Q: What part of the target does this binder cover?

A: The target is PqqD, the bacterial peptide chaperone of pyrroloquinoline quinone biosynthesis. The binder, a nanobody, covers a mostly helical surface where greasy and acidic side chains sit side by side, with a strand and a loop at its edge. Structures and outcomes alike are computed: they reflect predicted interface quality, and no experiment stands behind them.

Target sequence: MPSIGEIRSPGASTDRMMSDLHLPRLGRGVRLKYDPVRQTQMLLRPEGALALNSSATVVLELCDGKRTVQEIIAELEAKYESTDIADDIRDLLASLAELGVVVYADR
Starting binder sequence: QVQLVESGGGLVQAGGSLRLSCAASGRTSSIYAMGWFRQAQGKEREFVATIRWSTGRTYYTNSVKGRFTISRDDATNTVYLQMNSLKPEDTAIYYCAATEMIRLGFDDSPKDYNYWGQGTQVTVSS

This is the structural model for those sequences.
Amino acid sequence: MPSIGEIRSPGASTDRMMSDLHLPRLGRGVRLKYDPVRQTQMLLRPEGALALNSSATVVLELCDGKRTVQEIIAELEAKYESTDIADDIRDLLASLAELGVVVYADR
Amino acid sequence: QVQLVESGGGLVQAGGSLRLSCAASGRTSSIYAMGWFRQAQGKEREFVATIRWSTGRTYYTNSVKGRFTISRDDATNTVYLQMNSLKPEDTAIYYCAATEMIRLGFDDSPKDYNYWGQGTQVTVSS
């Protein structure tokens, strides 16, 4: 018998919690390098280079396979003194995982 | 290269609505995000709204939240800005922009965008 209050969208909260426990790191052959001519951080991969803005750079610098997504979010929320950027960070990491730029060390 | 063509600007009374359109053509598969910036006379170009190409997630500057909606038609590579409850302070040239740069949306700035439309004037009379 289901408990009171468990009928609504149970998968959404559980999926976020499971996603937030992942340990992202840079994928194989992926590294960060500052380009002083362009004054831009570059994400280097075998397929080529992609430019990053400063906040995306901070996210990727924290992808060390030892910090959870939740911990990365907390660090950026403190750095930018904001509490409404968590979904932006989650979406960035998900997009980069689809490209193989980010992988999860816990897998 | 990516080419951006805006339309939909004009003159409107305060409280009214306008819908801006921006069609992207060329090598659009490299676009990470598209959006809208605006520049009022005598001011710097400022972020209004962007949409992440792959996920459809949207980001808005605080002064337009709840009034403006950005959306994308995947089939036509077109981005829209529905502007409701317009105020005289919304008067500006509105620019469509696109970027290949990987970024978070909350701190978008014009320097992070490499493709720009010609701009369309929006004038909101009091």

Q: How does the starting binder sit on that surface?

A: Residues are numbered sequentially along each chain. In the binder's CDR2, Arg52 and Arg57 form salt bridges with the target's Asp88 and Asp91, and Tyr59 hydrogen-bonds to Asp88. In CDR3, Ile102 nestles among the target's Leu50, Leu52 and Leu96 and pairs backbone to backbone with Ala51 and Asn53. Leu104 rests on Ser55, Asp88, Ile89 and Leu92, while Phe106 covers Ser55, Tyr80 and Ile85. This design is the first baseline.

## Step 1: Gly105 and Phe106

Q: Tell me plainly whether Gly105 to Ala with Phe106 to Asn helps or harms the binder's predicted binding.

A: Harms. Ala105 keeps the backbone hydrogen bond to the target's Asp88, but Asn106 keeps only Ile85, losing Ser55, Tyr80 and its own backbone bond to Asp88. A small polar side chain probably replaces Phe poorly on this greasy spot, though the pair is not separated. The baseline stays.

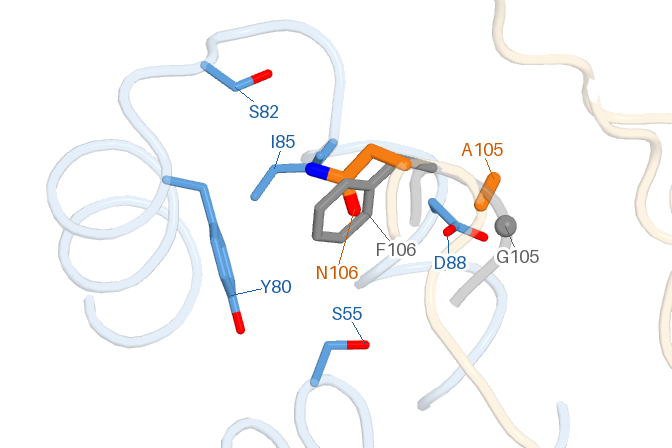
Close-up of Phe106 to Asn and Gly105 to Ala near the target's Ser55, Tyr80, Ile85 and Asp88, with the old side chains gray, the new ones orange and the target's residues blue. Only one of the repeated predictions is pictured each time, with dashes for its possible hydrogen bonds; the discussion ignores those that don't recur across predictions.

## Step 2: Arg103

Q: I'd welcome your opinion on whether Arg103 to Ser pushes the predicted affinity of the binder up or down.

A: Up. Ser103 still touches the target's Asn53, as Arg103 does. Elsewhere, Arg57 gains a salt bridge with Asp88 and Thr55 meets Asp91, while Arg52 loses its links to Asp88 and the backbone of Asp91. These mixed changes don't clearly explain the gain. Ser103 is carried forward.

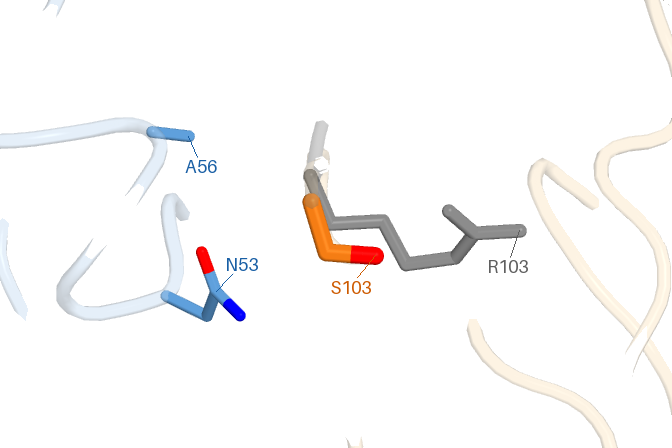
Close-up of Arg103 to Ser, with the target's Asn53 and Ala56.

## Step 3: Ser103 and Phe106

Q: Would you expect Ser103 to Asn with Phe106 to Tyr to help this binder engage the target?

A: No, it should hinder engagement, and the predicted drop is large. Asn103 still reaches the target's Asn53. Tyr106 keeps Ile85 and gains Asp88, but gives up Ser55 and Tyr80. The added hydroxyl may suit this greasy spot less well than plain Phe, though either replacement could be responsible. The baseline is unchanged.

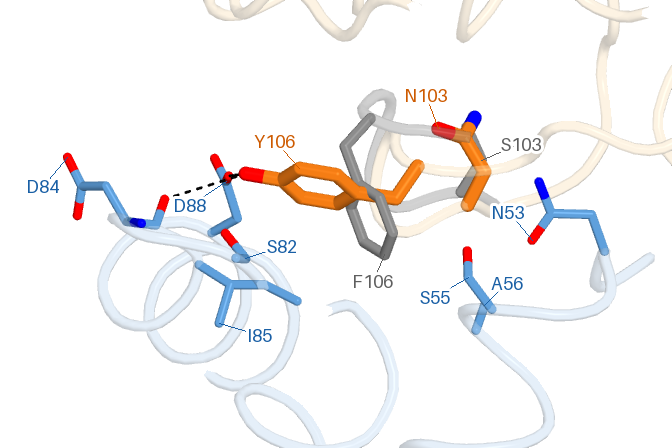
Close-up of Phe106 to Tyr and Ser103 to Asn, with the target's Asn53, Ser55, Ile85 and Asp88 among the residues drawn.

## Step 4: Ser54

Q: Is it correct to say that the Ser54 to Ile variant outperforms the baseline in predicted binding to the target?

A: Incorrect; it is predicted to underperform. Ser54 of CDR2 only grazes the target's Ser95, whereas Ile54 sits firmly against Ser95, Glu98 and Leu99. Meanwhile Phe106 comes away from Ser55 and Tyr80, and Ser103 from Asn53. The new greasy contact perhaps doesn't repay those losses. Ser54 stays for now.

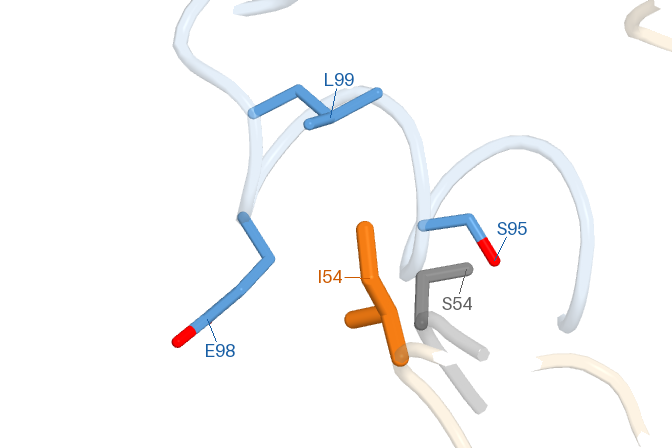
Close-up of Ser54 to Ile beside the target's Ser95, Glu98 and Leu99, with the old binder laid onto the new pose.

## Step 5: Ser54 and Gly105

Q: State whether Ser54 to Ile with Gly105 to Phe is favourable or unfavourable for predicted binding.

A: Favourable. Ile54 makes the same contacts as in step 4, and Phe106 again leaves Ser55 and Tyr80. This time Phe105 covers Ser55, Tyr80 and Ile85, where Gly105 has no steady contact. Since Ile54 alone is predicted to do worse, adding Phe105 makes the difference here, probably by putting an aromatic ring back on that spot. Both replacements are carried forward.

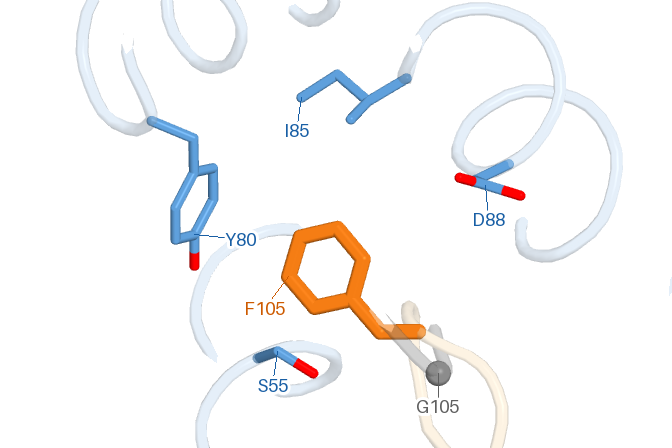
Close-up of Gly105 to Phe, with the target's Ser55, Tyr80, Ile85 and Asp88.

## Step 6: Met101 and Phe106

Q: Tell me plainly whether Met101 to Thr with Phe106 to Pro helps or harms the binder's predicted binding.

A: Neither, really. Thr101 keeps the target's Leu52 and Asn53 but drops Thr40 and Ala51, as expected of a shorter side chain. Position 106 now only brushes Asp88, with Phe or with Pro. The modelled pose shifts: Tyr59 gains a hydrogen bond to Asp88, and Arg57 loses one to the backbone of Asp87. The baseline stays.

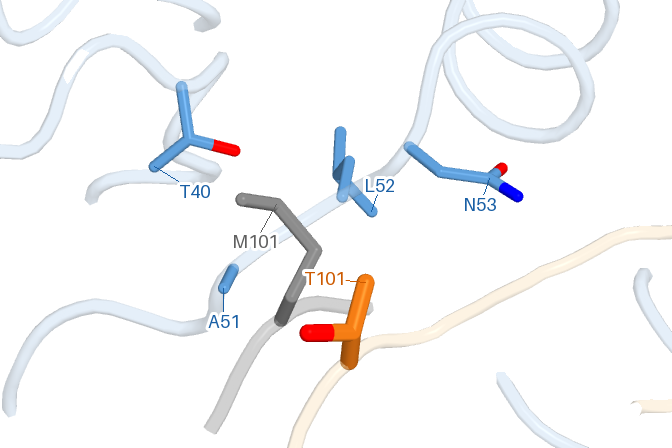
Close-up of Met101 to Thr, with the target's Thr40, Ala51, Leu52 and Asn53.

## Step 7: Ser103 and Phe105

Q: I'd welcome your opinion on whether Ser103 to Arg with Phe105 to Ser pushes the predicted affinity of the binder up or down.

A: Down. Arg103 settles on the target's Asn53. Ser105 gives up Ser55, Tyr80 and Ile85, leaving a backbone hydrogen bond to Asp88. Arg52 gains a salt bridge with Asp88 as Arg57 loses its own. Loss of the aromatic ring may be the cause, but this pair alone cannot show it. The baseline is unchanged.

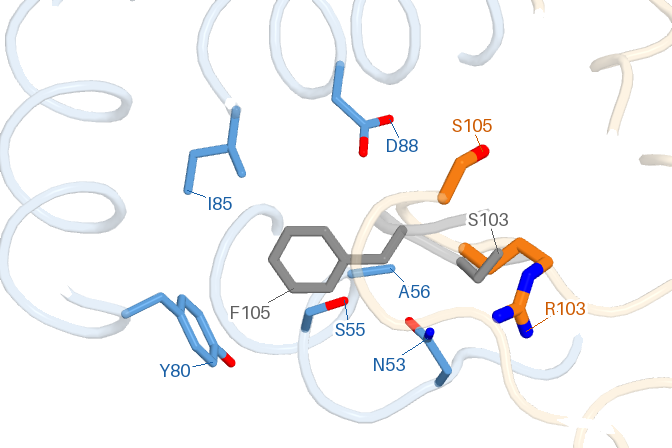
Close-up of Phe105 to Ser and Ser103 to Arg, with the target's Asn53, Ser55, Tyr80, Ile85 and Asp88 among the residues drawn.

## Step 8: Phe105

Q: Would you expect Phe105 to Leu to help this binder engage the target?

A: No, it should hinder engagement. Leu105 rests on the target's Asp88 and no longer on Ser55, Tyr80 or Ile85. Leu104 also loses its backbone hydrogen bond to Ser55, and Met101 its contact with Thr40. Leu is greasy too, so the smaller, non-aromatic side chain is the likelier weakness. Phe105 stays.

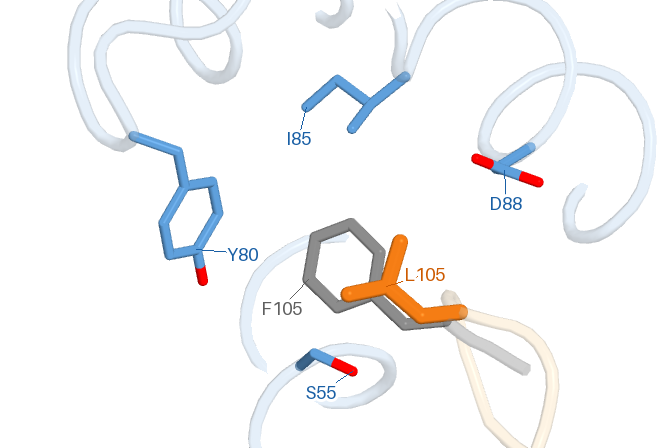
Close-up of Phe105 to Leu, with the target's Ser55, Tyr80, Ile85 and Asp88.

## Step 9: Ser103

Q: Is it correct to say that the Ser103 to Arg variant outperforms the baseline in predicted binding to the target?

A: Incorrect; predicted performance is on par. Ser103 lightly touches the target's Asn53, Ser55, Ala56 and Leu92, while Arg103 rests on Asn53. The trade appears even. It also suggests that the loss in step 7 comes mainly from Phe105 to Ser. Ser103 stays.

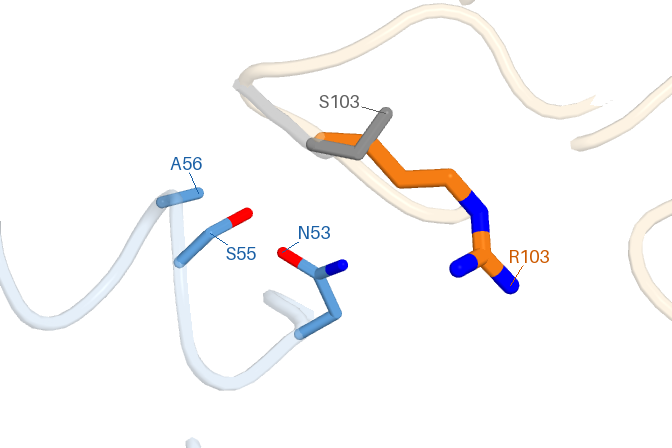
Close-up of Ser103 to Arg, with the target's Asn53, Ser55 and Ala56.

## Step 10: Ser103 again

Q: State whether Ser103 to Gly is favourable or unfavourable for predicted binding.

A: Unfavourable. Gly103 keeps the same light touches on the target. Tyr59 gains a hydrogen bond to Asp88, but Arg57 loses one to the backbone of Asp87 and Met101 loses Thr40. The contacts don't settle the matter; glycine's extra flexibility may loosen the loop. The baseline stays.

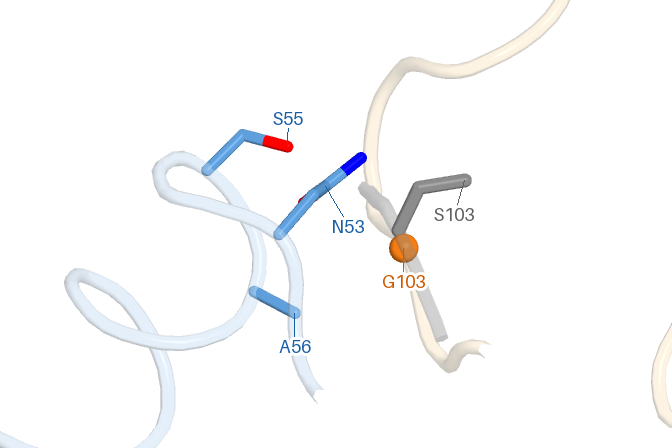
Close-up of Ser103 to Gly, with the target's Asn53, Ser55 and Ala56.

## Step 11: Thr55 and Arg57

Q: Tell me plainly whether Thr55 to Ser with Arg57 to Glu helps or harms the binder's predicted binding.

A: Harms, and by a large margin. Arg57 has a salt bridge with the target's Asp88; Glu57 instead brings a negative charge close to Asp91, where repulsion is likely. Ser55 loses Thr55's hydrogen bond to Asp91, and Arg52 loses its salt bridge there. The two replacements are not separated, and neither is kept.

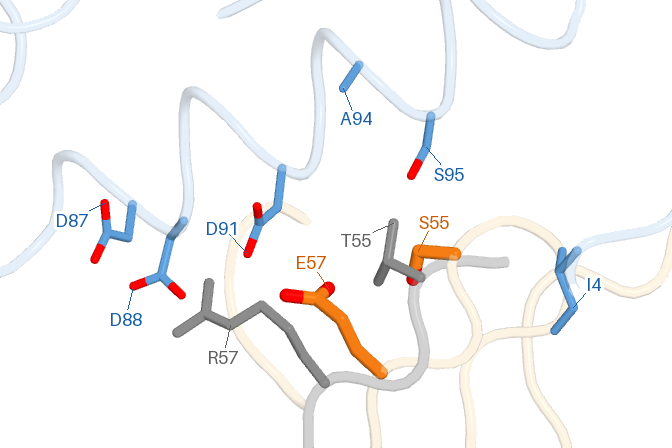
Close-up of Arg57 to Glu and Thr55 to Ser, with the target's Asp87, Asp88, Asp91 and Ser95 among the residues drawn.

## Step 12: Arg52 and Leu104

Q: I'd welcome your opinion on whether Arg52 to Lys with Leu104 to Tyr pushes the predicted affinity of the binder up or down.

A: Down, and far down. Lys52 keeps the salt bridge with the target's Asp91. Tyr104 still covers Ser55, Asp88, Ile89 and Leu92 and adds Ala56, but loses Val59 and the backbone hydrogen bond to Ser55. The bulkier Tyr may fit poorly, though Lys52 is not cleared. The baseline is unchanged.

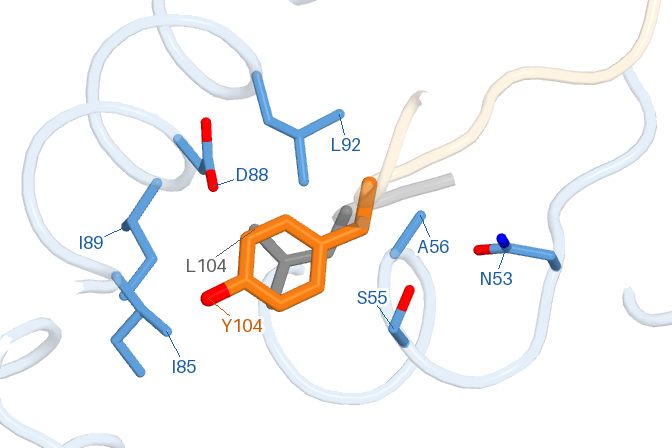
Close-up of Leu104 to Tyr, with the target's Ser55, Ala56, Asp88, Ile89 and Leu92 among the residues drawn.

## Step 13: Ser103 once more

Q: Would you expect Ser103 to Tyr to help this binder engage the target?

A: No, it should hinder engagement badly. Tyr103 rests on the target's Asn53, yet Phe105 loses Tyr80, Met101 loses Thr40 and Arg57 loses its bond to the backbone of Asp87. Size alone cannot be the fault, since Arg is tolerated here; a rigid aromatic ring may be harder to fit. Ser103 stays.

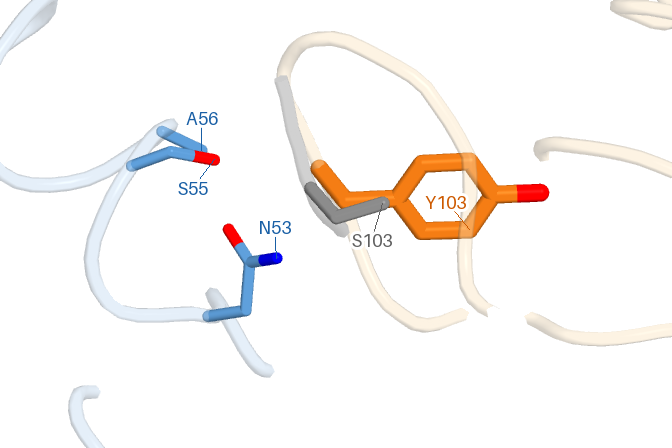
Close-up of Ser103 to Tyr, with the target's Asn53, Ser55 and Ala56.

## Step 14: Thr55 and Ile102

Q: Is it correct to say that the Thr55 to Asp, Ile102 to Thr variant outperforms the baseline in predicted binding to the target?

A: Incorrect; it is predicted to underperform severely. No reliable pose emerges, so there are no new contacts to compare. In the baseline, Thr55 hydrogen-bonds to the target's Asp91, and Ile102 sits among Leu50, Leu52 and Leu96. Asp near Asp91 probably invites repulsion, but Thr102 could equally be to blame. The baseline stays.

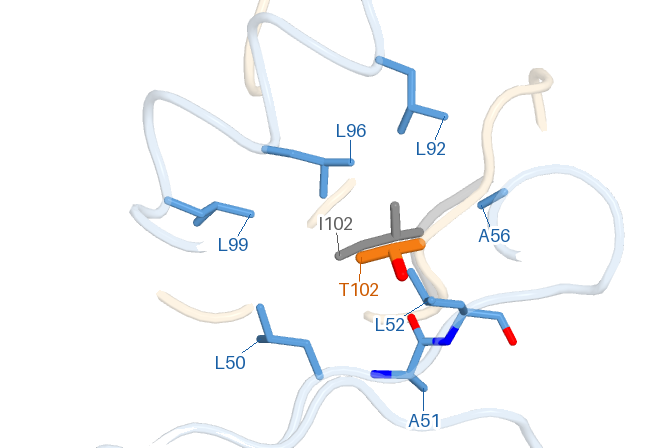
Close-up of Ile102 to Thr, with the variant laid onto the earlier design's pose and the target's Leu50, Leu52 and Leu96 among the residues drawn.

## Step 15: Tyr32 and Asp107

Q: State whether Tyr32 to Phe with Asp107 to Gln is favourable or unfavourable for predicted binding.

A: Favourable. Tyr32 of CDR1 only grazes the target's Leu92 and Ser95, while Phe32 sits firmly on Leu92, perhaps because it is less polar. Position 107 has no steady contact before or after. Ser103 also gains a hydrogen bond to Asn53, and Thr55 reaches Ala94. The replacements share the credit, and both are carried forward.

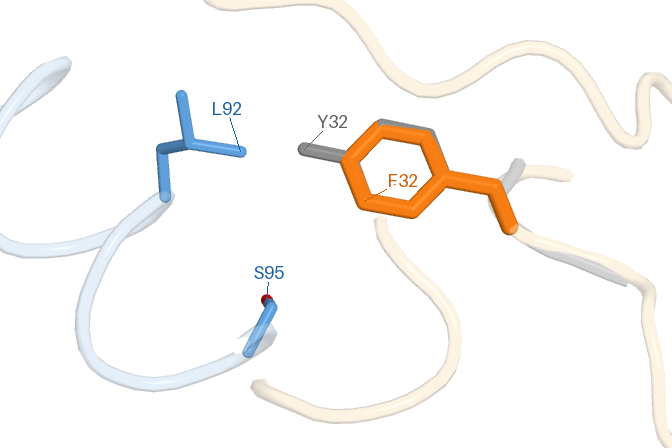
Close-up of Tyr32 to Phe, with the target's Leu92 and Ser95.

## Step 16: Leu104

Q: Tell me plainly whether Leu104 to Tyr helps or harms the binder's predicted binding.

A: Harms, and heavily. Tyr104 keeps all of Leu104's side-chain neighbours on the target and adds Ala56, but the backbone hydrogen bond to Ser55 goes, as does Met101's contact with Thr40. More contact is evidently not a better fit; Tyr's bulk or its hydroxyl may be at odds with this site. Leu104 stays.

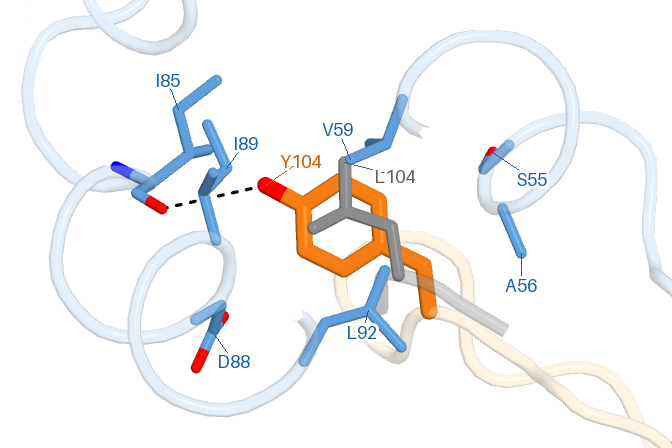
Close-up of Leu104 to Tyr, with the target's Ser55, Ala56, Val59, Ile89 and Leu92 among the residues drawn.

## The design that stands

Q: Which design is best overall?

A: The baseline set in step 15, predicted to be far better than the start. It carries Tyr32 to Phe, Ser54 to Ile, Arg103 to Ser, Gly105 to Phe and Asp107 to Gln.

Final binder sequence: QVQLVESGGGLVQAGGSLRLSCAASGRTSSIFAMGWFRQAQGKEREFVATIRWITGRTYYTNSVKGRFTISRDDATNTVYLQMNSLKPEDTAIYYCAATEMISLFFQDSPKDYNYWGQGTQVTVSS

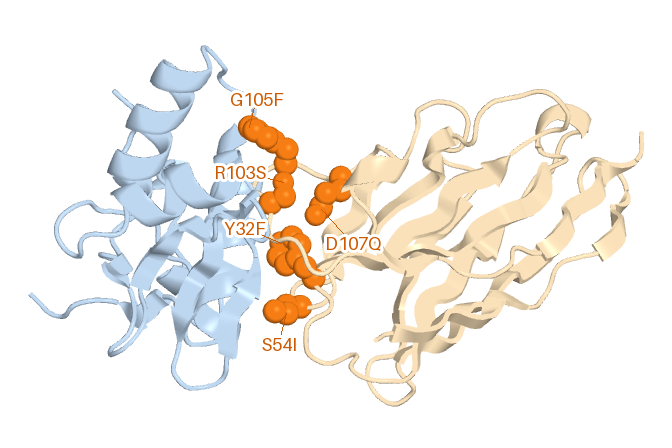
The whole final complex, with the target pale blue, the binder pale orange and the side chains that differ from the start shown as orange spheres.

## What this target wants

Q: What do the predictions favor in a binder for this surface?

A: They favor an aromatic ring over the target's Ser55, Tyr80 and Ile85. Once Ile54 is in place, Phe105 fills that role and Leu falls short; Ser also looks poor, though it was tried only alongside Arg103. Position 104 wants Leu, since Tyr alone is heavily penalised.

Position 103 favors Ser. Arg does worse at the start but equally well later, while Gly and especially Tyr lose ground. Ile102 fits its leucine-lined spot, and its one replacement fails, though alongside another.

Facing Asp87, Asp88 and Asp91, positive charge at 52 and 57 makes chemical sense. Acidic residues at 55 or 57 are best avoided, although each was tried only in a pair. Ile54 pays off together with Phe105, not alone. Phe32 looks helpful against Leu92, but its share of the gain remains unproven.